Nanobody replacements at a CENP-V/GFA domain surface

An arginine on a strand of the target, a bacterial CENP-V/GFA domain-containing protein, offered two kinds of contact: a charged tip for pairing and a long stem for packing.

Target sequence: MLTPGRCQCGNISFILEWLPDPIAIPARACSCSFCATHAGVWTSCPSGKLQVRIRNPAQVRKHSFATETAQFHVCEGCGDVPLVTSQIEGQTFAVVNTHALQGIAPALLKHQSTSFDGESAEARMARRRQHWIAEVLISEDPL

Starting nanobody: DVQLVESGGGLVQPGGSLRLSCAASESSISNDWMAWYRQGPGEQRELVAVILAGDIERYADSVKGRFTISRDNAKNMVYLLMSNLRPEDTAVYYCNRLFEEPWGQGTQVTVSS

Predicted structure:
């Protein structure tokens, strides 16, 4: 299944290729204040492929929390957060915001609440390696 | 600003082939994500194929193995080669940059015996 997505203004856009085709799409709500403010509901497909295009990289702010293991890509033009990345052993892993997805049947979304309080950095990275999108290419347009 | 003009549609029998063309009249499309969409009668417009920077190709499952997207940057052209056509491929086909408006007139493809 091929799913396009973007922030509201289109500065950050992507194509997610699902492998396998999903029966249910996990929609993992994060309860932290940042995600609540930016409607952060995350999904991934470990064997999927994600291609990201950034039209104006100067309008993208990378936000990190205290653990600094993940970067939230914030579009400064519209305030949306279409994806989060994590670097693990030189490889980029990602999740996408379900609110950025286009053309997804609502019946496919399986909403979940998620808390990883007390998780070590090692456990967090191992979990991301297992569950996050592992094939990620980010392309920036020339300034 | 950028005018994209679709052509190459027509009437074809099931199992037939067509090549659609998309001509861009402005600056290079080589860095752009170019897409083919289609809209059947009474249906919503759907993404069929996309060609990314570096000529990476992605396809909707309904057309995988039958359709091929390509581009010629020197001619500022995007193509959709359609093979083994089926009646369900009957639609108006549109070319655009991914997520961009406005839409052109499109090109009609009719697969009928």
């Amino acid at each position: 299944m091929l799913t396009p997505g973007r922030c509201q203004c289109g500065n950050i856009s992507f194509i997610l290729e699902w492998l396998p085709d999903p029966i249910a799409i996990p929609a993992r709500a994060c309860s932290c204040s940042f995600c609540a403010t930016h409607a952060g509901v995350w999904t991934s497909c470990p064997s999927g492929k994600l291609q990201v295009r950034i039209r104006n990289p100067a309008q993208v702010r990378k936000h990190s929390f205290a653990t600094e293991t993940a970067q939230f890509h914030v579009c400064e033009g519209c305030g949306d957060v279409p994806l989060v990345t994590s670097q693990i052993e030189g490889q980029t892993f990602a999740v996408v915001n379900t609110h950025a997805l286009q053309g997804i049947a609502p019946a496919l979304l399986k909403h979940q609440s998620t808390s990883f309080d007390g998780e070590s950095a090692e456990a967090r990275m191992a979990r991301r390696r297992q569950h996050w999108i592992a094939e990620v290419l980010i392309s920036e347009d020339p300034l | 600003d950028v005018q994209l003009v679709e052509s190459g549609g027509g009437l074809v029998q099931p199992g037939g082939s067509l090549r659609l063309s998309c001509a861009a009249s402005e600056s290079s499309i080589s860095n752009d994500w170019m897409a083919w969409y289609r809209q059947g009668p009474g249906e919503q417009r759907e993404l069929v194929a996309v060609i990314l920077a570096g000529d990476i190709e992605r396809y909707a499952d309904s057309v995988k193995g039958r359709f091929t997207i390509s581009r010629d940057n020197a001619k500022n052209m995007v193509y959709l080669l359609m093979s083994n056509l089926r009646p369900e491929d009957t639609a108006v086909y549109y070319c655009n940059r991914l997520f961009e408006e406005p839409w052109g007139q499109g090109t009609q493809v009719t697969v009928s015996s």

All structures and binding effects described here were computed, and none was measured. Numbering runs sequentially along each chain, without an antibody scheme.

That arginine, target R53, formed a salt bridge with binder D32 and lay against binder W33, both in CDR1. The binder's CDR2 reached target I15, E17 and Q51, its CDR3 lay near target P4 and R6, and its framework L47 rested on target L2 and P4. Each mutant was made from, and compared with, the best design so far, called the parent.

Mutant 1. W33Y replaced the binder tryptophan that lay across target F14, I15, Q51, V52 and R53. Predicted affinity was far lower, and no reliable complex emerged. Tyrosine is also aromatic, but its single ring probably could not cover this broad patch of strands.

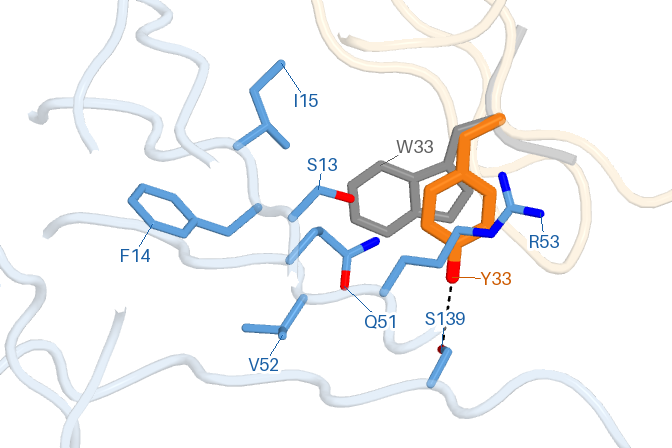
W33Y, with the old side chain in gray, the new in orange, and target residues including I15, Q51 and R53 in blue. The close-ups each come from a single predicted structure, whose polar contacts are dashed; a bond that most other predictions lack is treated as absent in the text.

Mutant 2. W33G/R58L removed the same tryptophan and a CDR2 arginine, which touched target L2, paired with E17, hydrogen-bonded to Q51 and sat near the like-charged K49. The predicted effect was strongly negative. The binder's placement was uncertain, and lost packing, lost charge pairing or both could have been responsible.

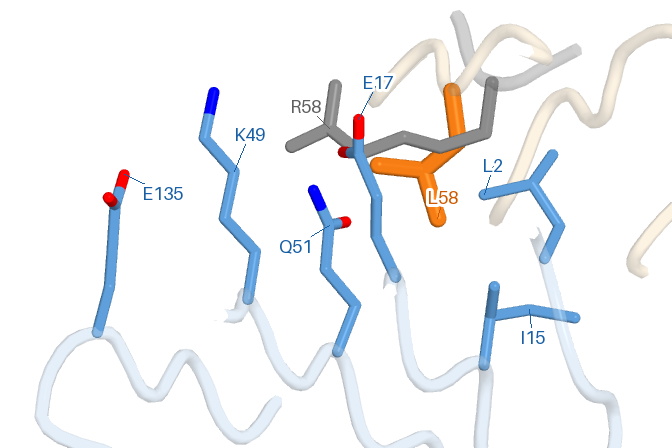
R58L beside target L2, E17, K49 and Q51.

Mutant 3. R58H changed only the arginine paired with target E17. This mutant was predicted to bind worse and could not be placed reliably. Histidine, shorter and mostly uncharged, was probably a poor partner for the glutamate.

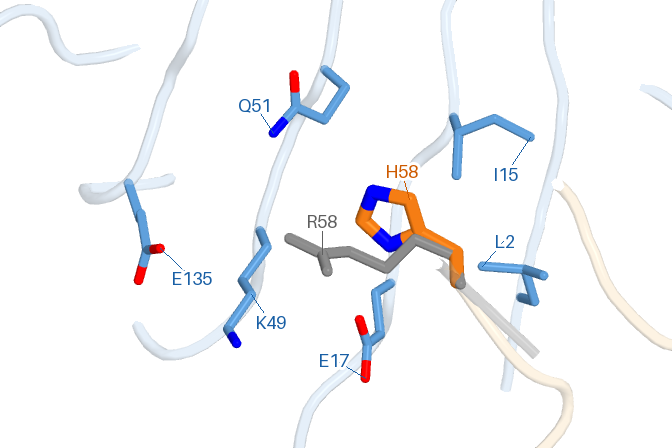
R58H near target E17, K49 and Q51.

Mutant 4. Y59P/F99L altered a CDR2 tyrosine that grazed target L2 and a CDR3 phenylalanine lying on target P4, G5, R6, S13 and Q102. Predicted affinity was about the same, so the parent stayed. Binder L99 kept all those partners except S13, while binder L52 took over from V50 and L98 against target I15. Neither replaced position appeared to need a ring.

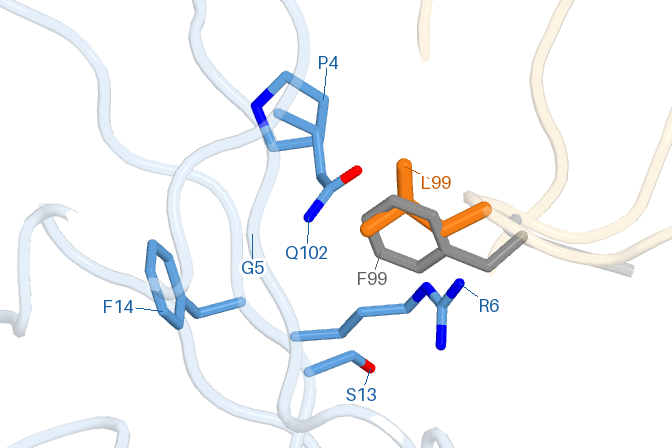
F99L with target P4, R6, S13 and Q102.

Mutant 5. V50G/Y59W replaced the CDR2 valine resting on target I15 and the tyrosine at the edge of target L2. The modelled interaction got much weaker, with no dependable structure to inspect. Glycine may have loosened the binder's strand, or tryptophan may have fitted poorly.

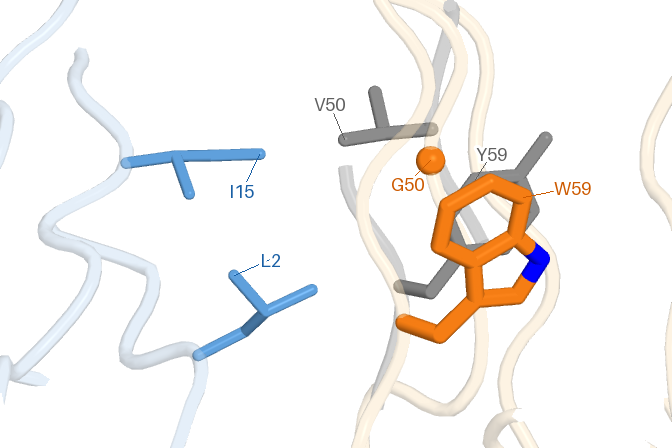
V50G/Y59W with target L2 and I15.

Mutant 6. D32T exchanged the CDR1 aspartate paired with target R53 for threonine. The predicted effect was negative. Although the new contacts remained uncertain, a neutral side chain cannot form a salt bridge, which likely explained the loss.

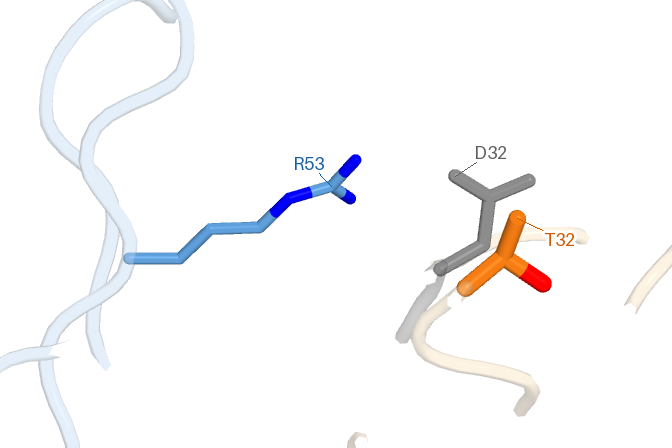
D32T beside target R53.

Mutant 7. E100P replaced a CDR3 glutamate that only brushed target R55. Predicted affinity was higher, and this mutant became the parent. The proline made no consistent target contact, and packing against target I15 passed from binder V50 to L52. These contacts explained little, but proline restricts the backbone and may have steadied the loop.

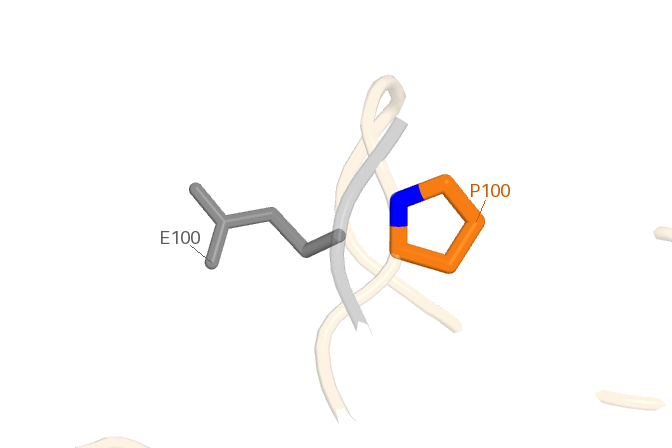
E100P, with the old binder laid onto the new pose and no target residue near enough to draw.

Mutant 8. N31K/F99M changed a CDR1 asparagine at the fringe of target R53 and the phenylalanine covering the patch around target P4 and R6. The mutant was expected to be a stronger binder, and both replacements were carried forward. The nanobody shifted: its K31 made a backbone hydrogen bond with target R53, and its M99 lay against target G10 and R55. Binder Y37 met target P4, binder P100 met target R6, and binder R97 made a backbone hydrogen bond with target R55. Binder W33, L52 and L98 gave up packing on target F14, I15 and P4, respectively. The new seating probably helped, though neither replacement could be credited alone.

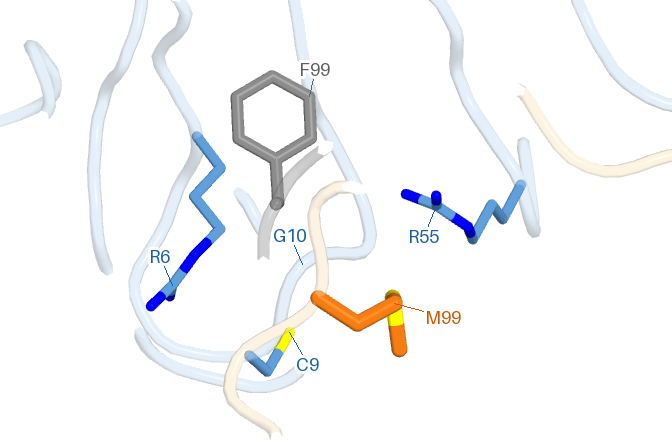
F99M with target R6, C9, G10 and R55, the old binder laid onto the new pose.

Mutant 9. P100Q replaced the binder proline, which now rested on target R6 and C9. The modelled interaction got far weaker. Glutamine merely skimmed target R55, binder M99 moved from target G10 to P4 and Q102, and the recently gained contacts of binder Y37 and R97 vanished. This suggested that proline had both supplied packing and held CDR3 in shape.

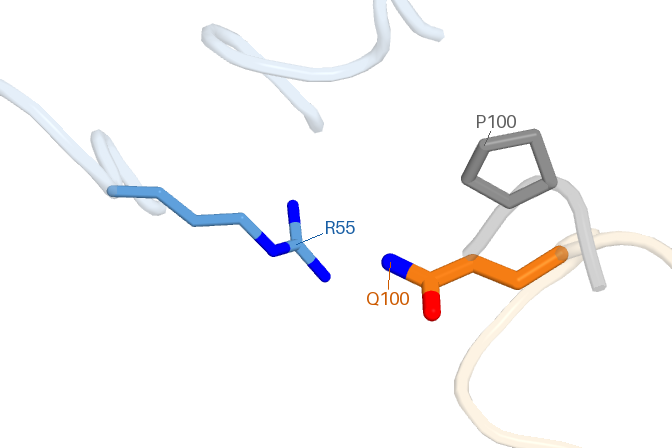
P100Q near target R55, the old binder laid onto the new pose.

Mutant 10. W33E/R97Y replaced the tryptophan over target I15, Q51, V52 and R53, and the CDR3 arginine hydrogen-bonded to target R55. It was predicted to bind much worse, and no trustworthy arrangement was found. Losing the large ring was a likely cause, given W33Y, although R97Y may have contributed.

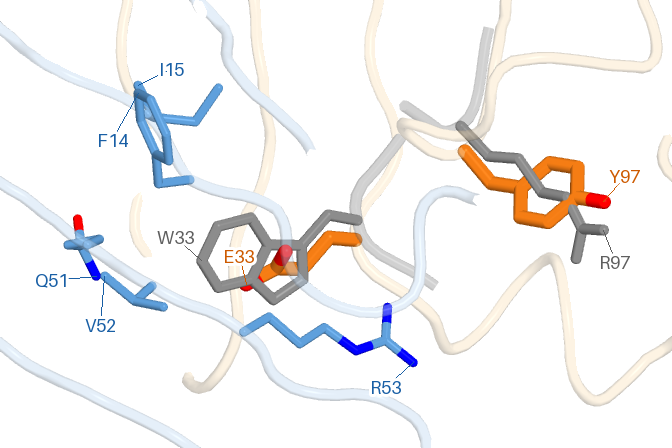
W33E/R97Y with target I15, Q51, V52 and R53.

Mutant 11. L52H/Y59W changed two lightly engaged CDR2 residues, the leucine near target I15 and Q51 and the tyrosine near target L2. Predicted affinity was lower. Binder H52 just reached target S139, and W59 stayed peripheral. Target R55 gained a salt bridge with binder D32 but also lay near the positive binder R97. That repulsion, or a polar histidine poorly suited to target I15, may have been costly.

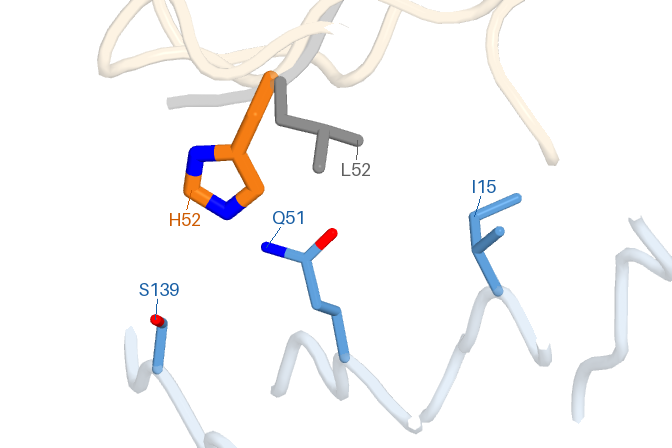
L52H with target I15, Q51 and S139.

Mutant 12. L52Y/M99W put rings in place of that leucine and the methionine touching target G10 and R55. The predicted effect was strongly negative. Binder Y52 settled on target I15 and Q51, and W99 occupied the former F99 patch, but binder Y37 and P100 lost their packing. The bulky tryptophan may have displaced its neighbours.

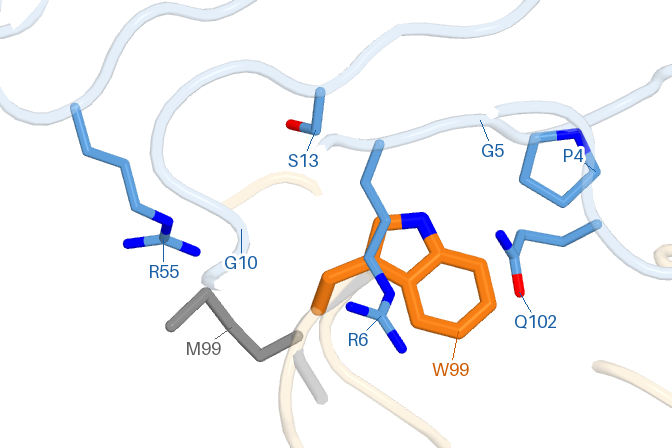
M99W among target P4, R6, G10, R55 and Q102.

Mutant 13. V50K/R58K substituted lysines for the valine now grazing target I15 and the arginine contacting target L2 and E17. A much weaker binder was expected, and its position was unresolved. Placing a charge near nonpolar I15 may have hurt, as may losing arginine's broad, flat tip.

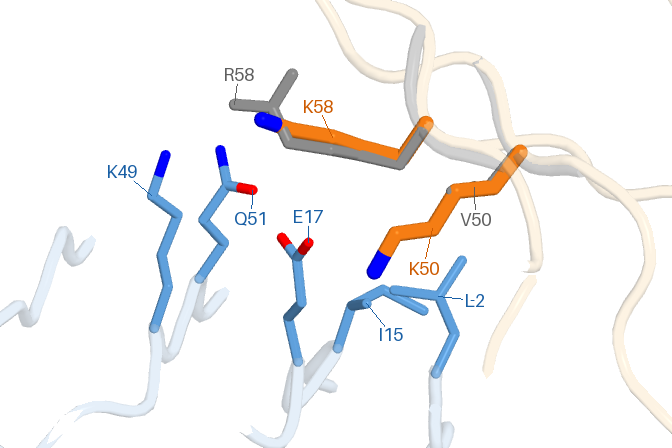
V50K/R58K laid onto the earlier design's pose, with target L2, I15 and E17.

Mutant 14. D32W/P100N replaced the aspartate paired with target R53 and the proline against target R6 and C9. Predicted affinity was much lower, with no credible complex. Single replacements at both positions had already been unfavorable, so both losses plausibly mattered.

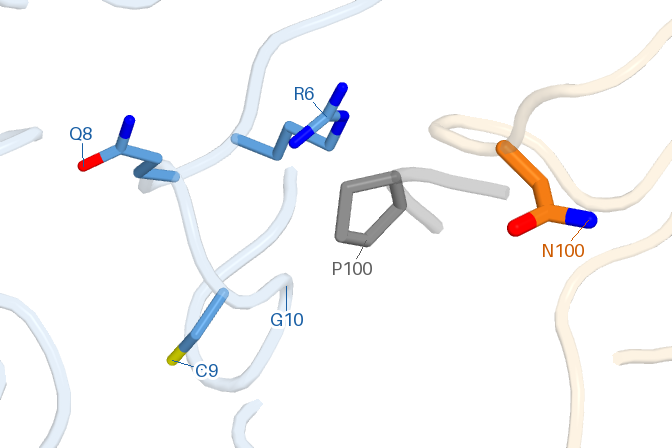
P100N beside target R6, Q8, C9 and G10.

Mutant 15. L52N/P100M changed the leucine bordering target I15 and Q51, along with the proline on target R6 and C9. The mutant was predicted to bind far worse, and its contacts could not be assigned. Methionine is nonpolar but lacks proline's backbone constraint, a possible cause that could not be separated from the polar replacement at 52.

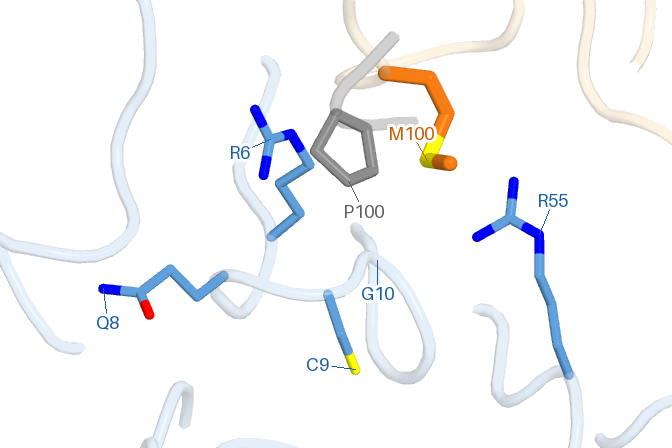
P100M laid onto the earlier design's pose, near target R6, C9 and R55.

Mutant 16. D32E/L52F lengthened the acid paired with target R53 and enlarged the leucine bordering target I15 and Q51. The modelled interaction got stronger, making this the new parent. Binder E32 bridged to both target R53 and R55, while binder F52 lay against target I15 and Q51. Longer reach and a broader nonpolar face could each have helped, but they were not tested separately.

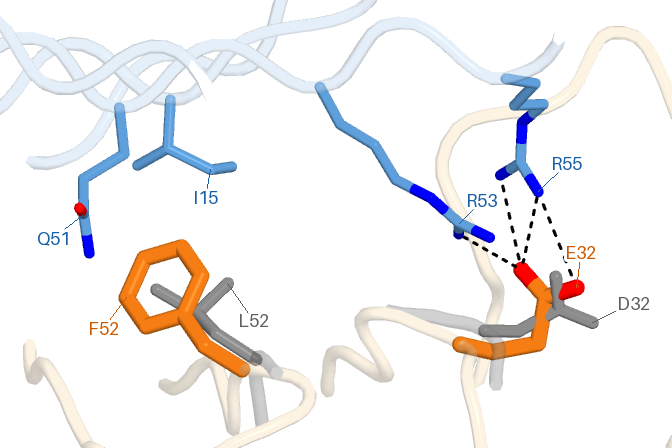
D32E/L52F with target I15, Q51, R53 and R55.

Mutant 17. R58G/Y59S shrank the arginine contacting target L2 and E17 and the tyrosine skimming L2. The predicted effect was large and negative. Both new residues only brushed target L2, and the salt bridge from position 58 was gone. As in the other replacements there, losing arginine was a plausible cause.

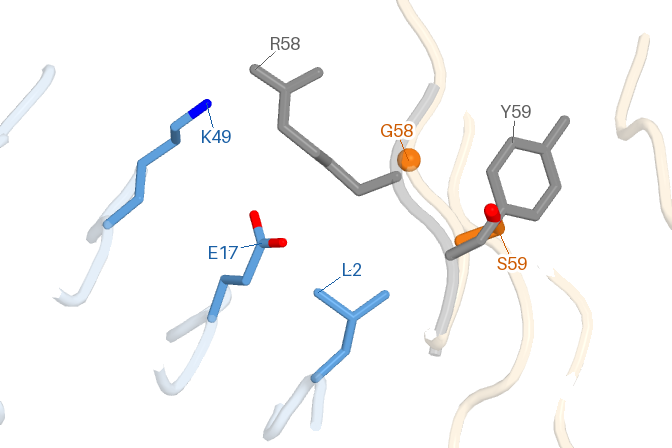
R58G/Y59S near target L2, E17 and K49.

Mutant 18. F52Y/Y59H added a hydroxyl to the binder ring on target I15 and Q51 and replaced the tyrosine beside target L2. Predicted affinity was essentially unchanged, and the parent was kept. The contacts also held. Tyrosine therefore seemed acceptable at 52, pointing to M99W as the likelier problem in mutant 12.

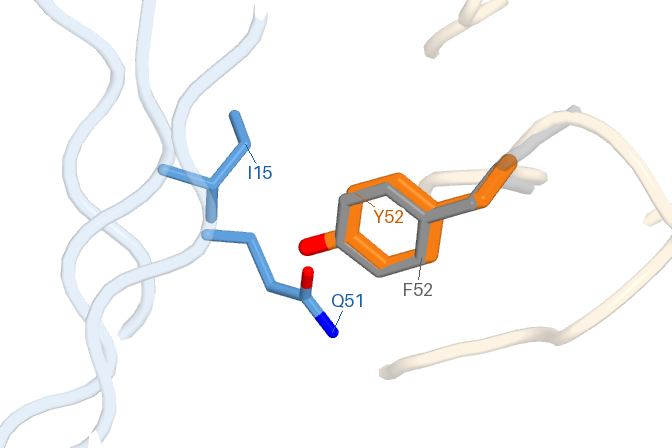
F52Y beside target I15 and Q51.

The best design overall was mutant 16, which carried N31K/D32E/L52F/F99M/E100P and was predicted to bind far better than the starting nanobody, with a confidently modelled interface.

Final sequence: DVQLVESGGGLVQPGGSLRLSCAASESSISKEWMAWYRQGPGEQRELVAVIFAGDIERYADSVKGRFTISRDNAKNMVYLLMSNLRPEDTAVYYCNRLMPEPWGQGTQVTVSS

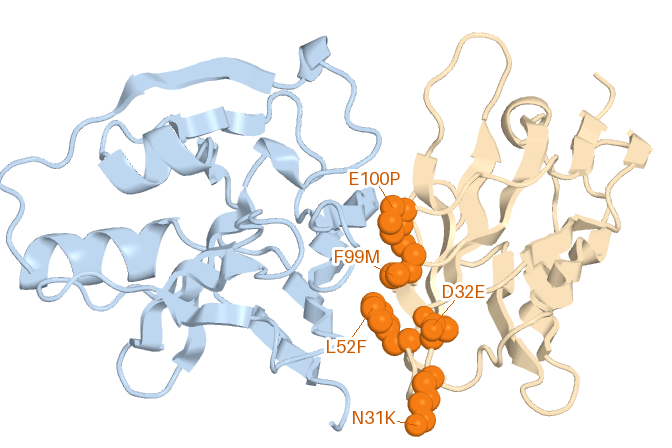
The final complex, with the target in pale blue, the binder in pale orange and side chains that differ from the start as orange spheres.

Against this target, the predictions favored tryptophan at binder position 33 and phenylalanine or tyrosine at 52, covering the strand surface around target I15 and Q51. They favored complementary charges on either side: an acid at 32, with glutamate reaching both target R53 and R55, and arginine at 58 facing target E17. In CDR3 they favored proline at 100 against target R6 and C9, accompanied by methionine at 99, which arrived together with K31. Binder position 59 stayed peripheral. The predictions disfavored shrinking W33, neutralizing position 32 and replacing R58 or P100. On the weaker evidence of paired replacements, they also disfavored glycine or lysine at 50, histidine or asparagine at 52, and tryptophan at 59 or 99.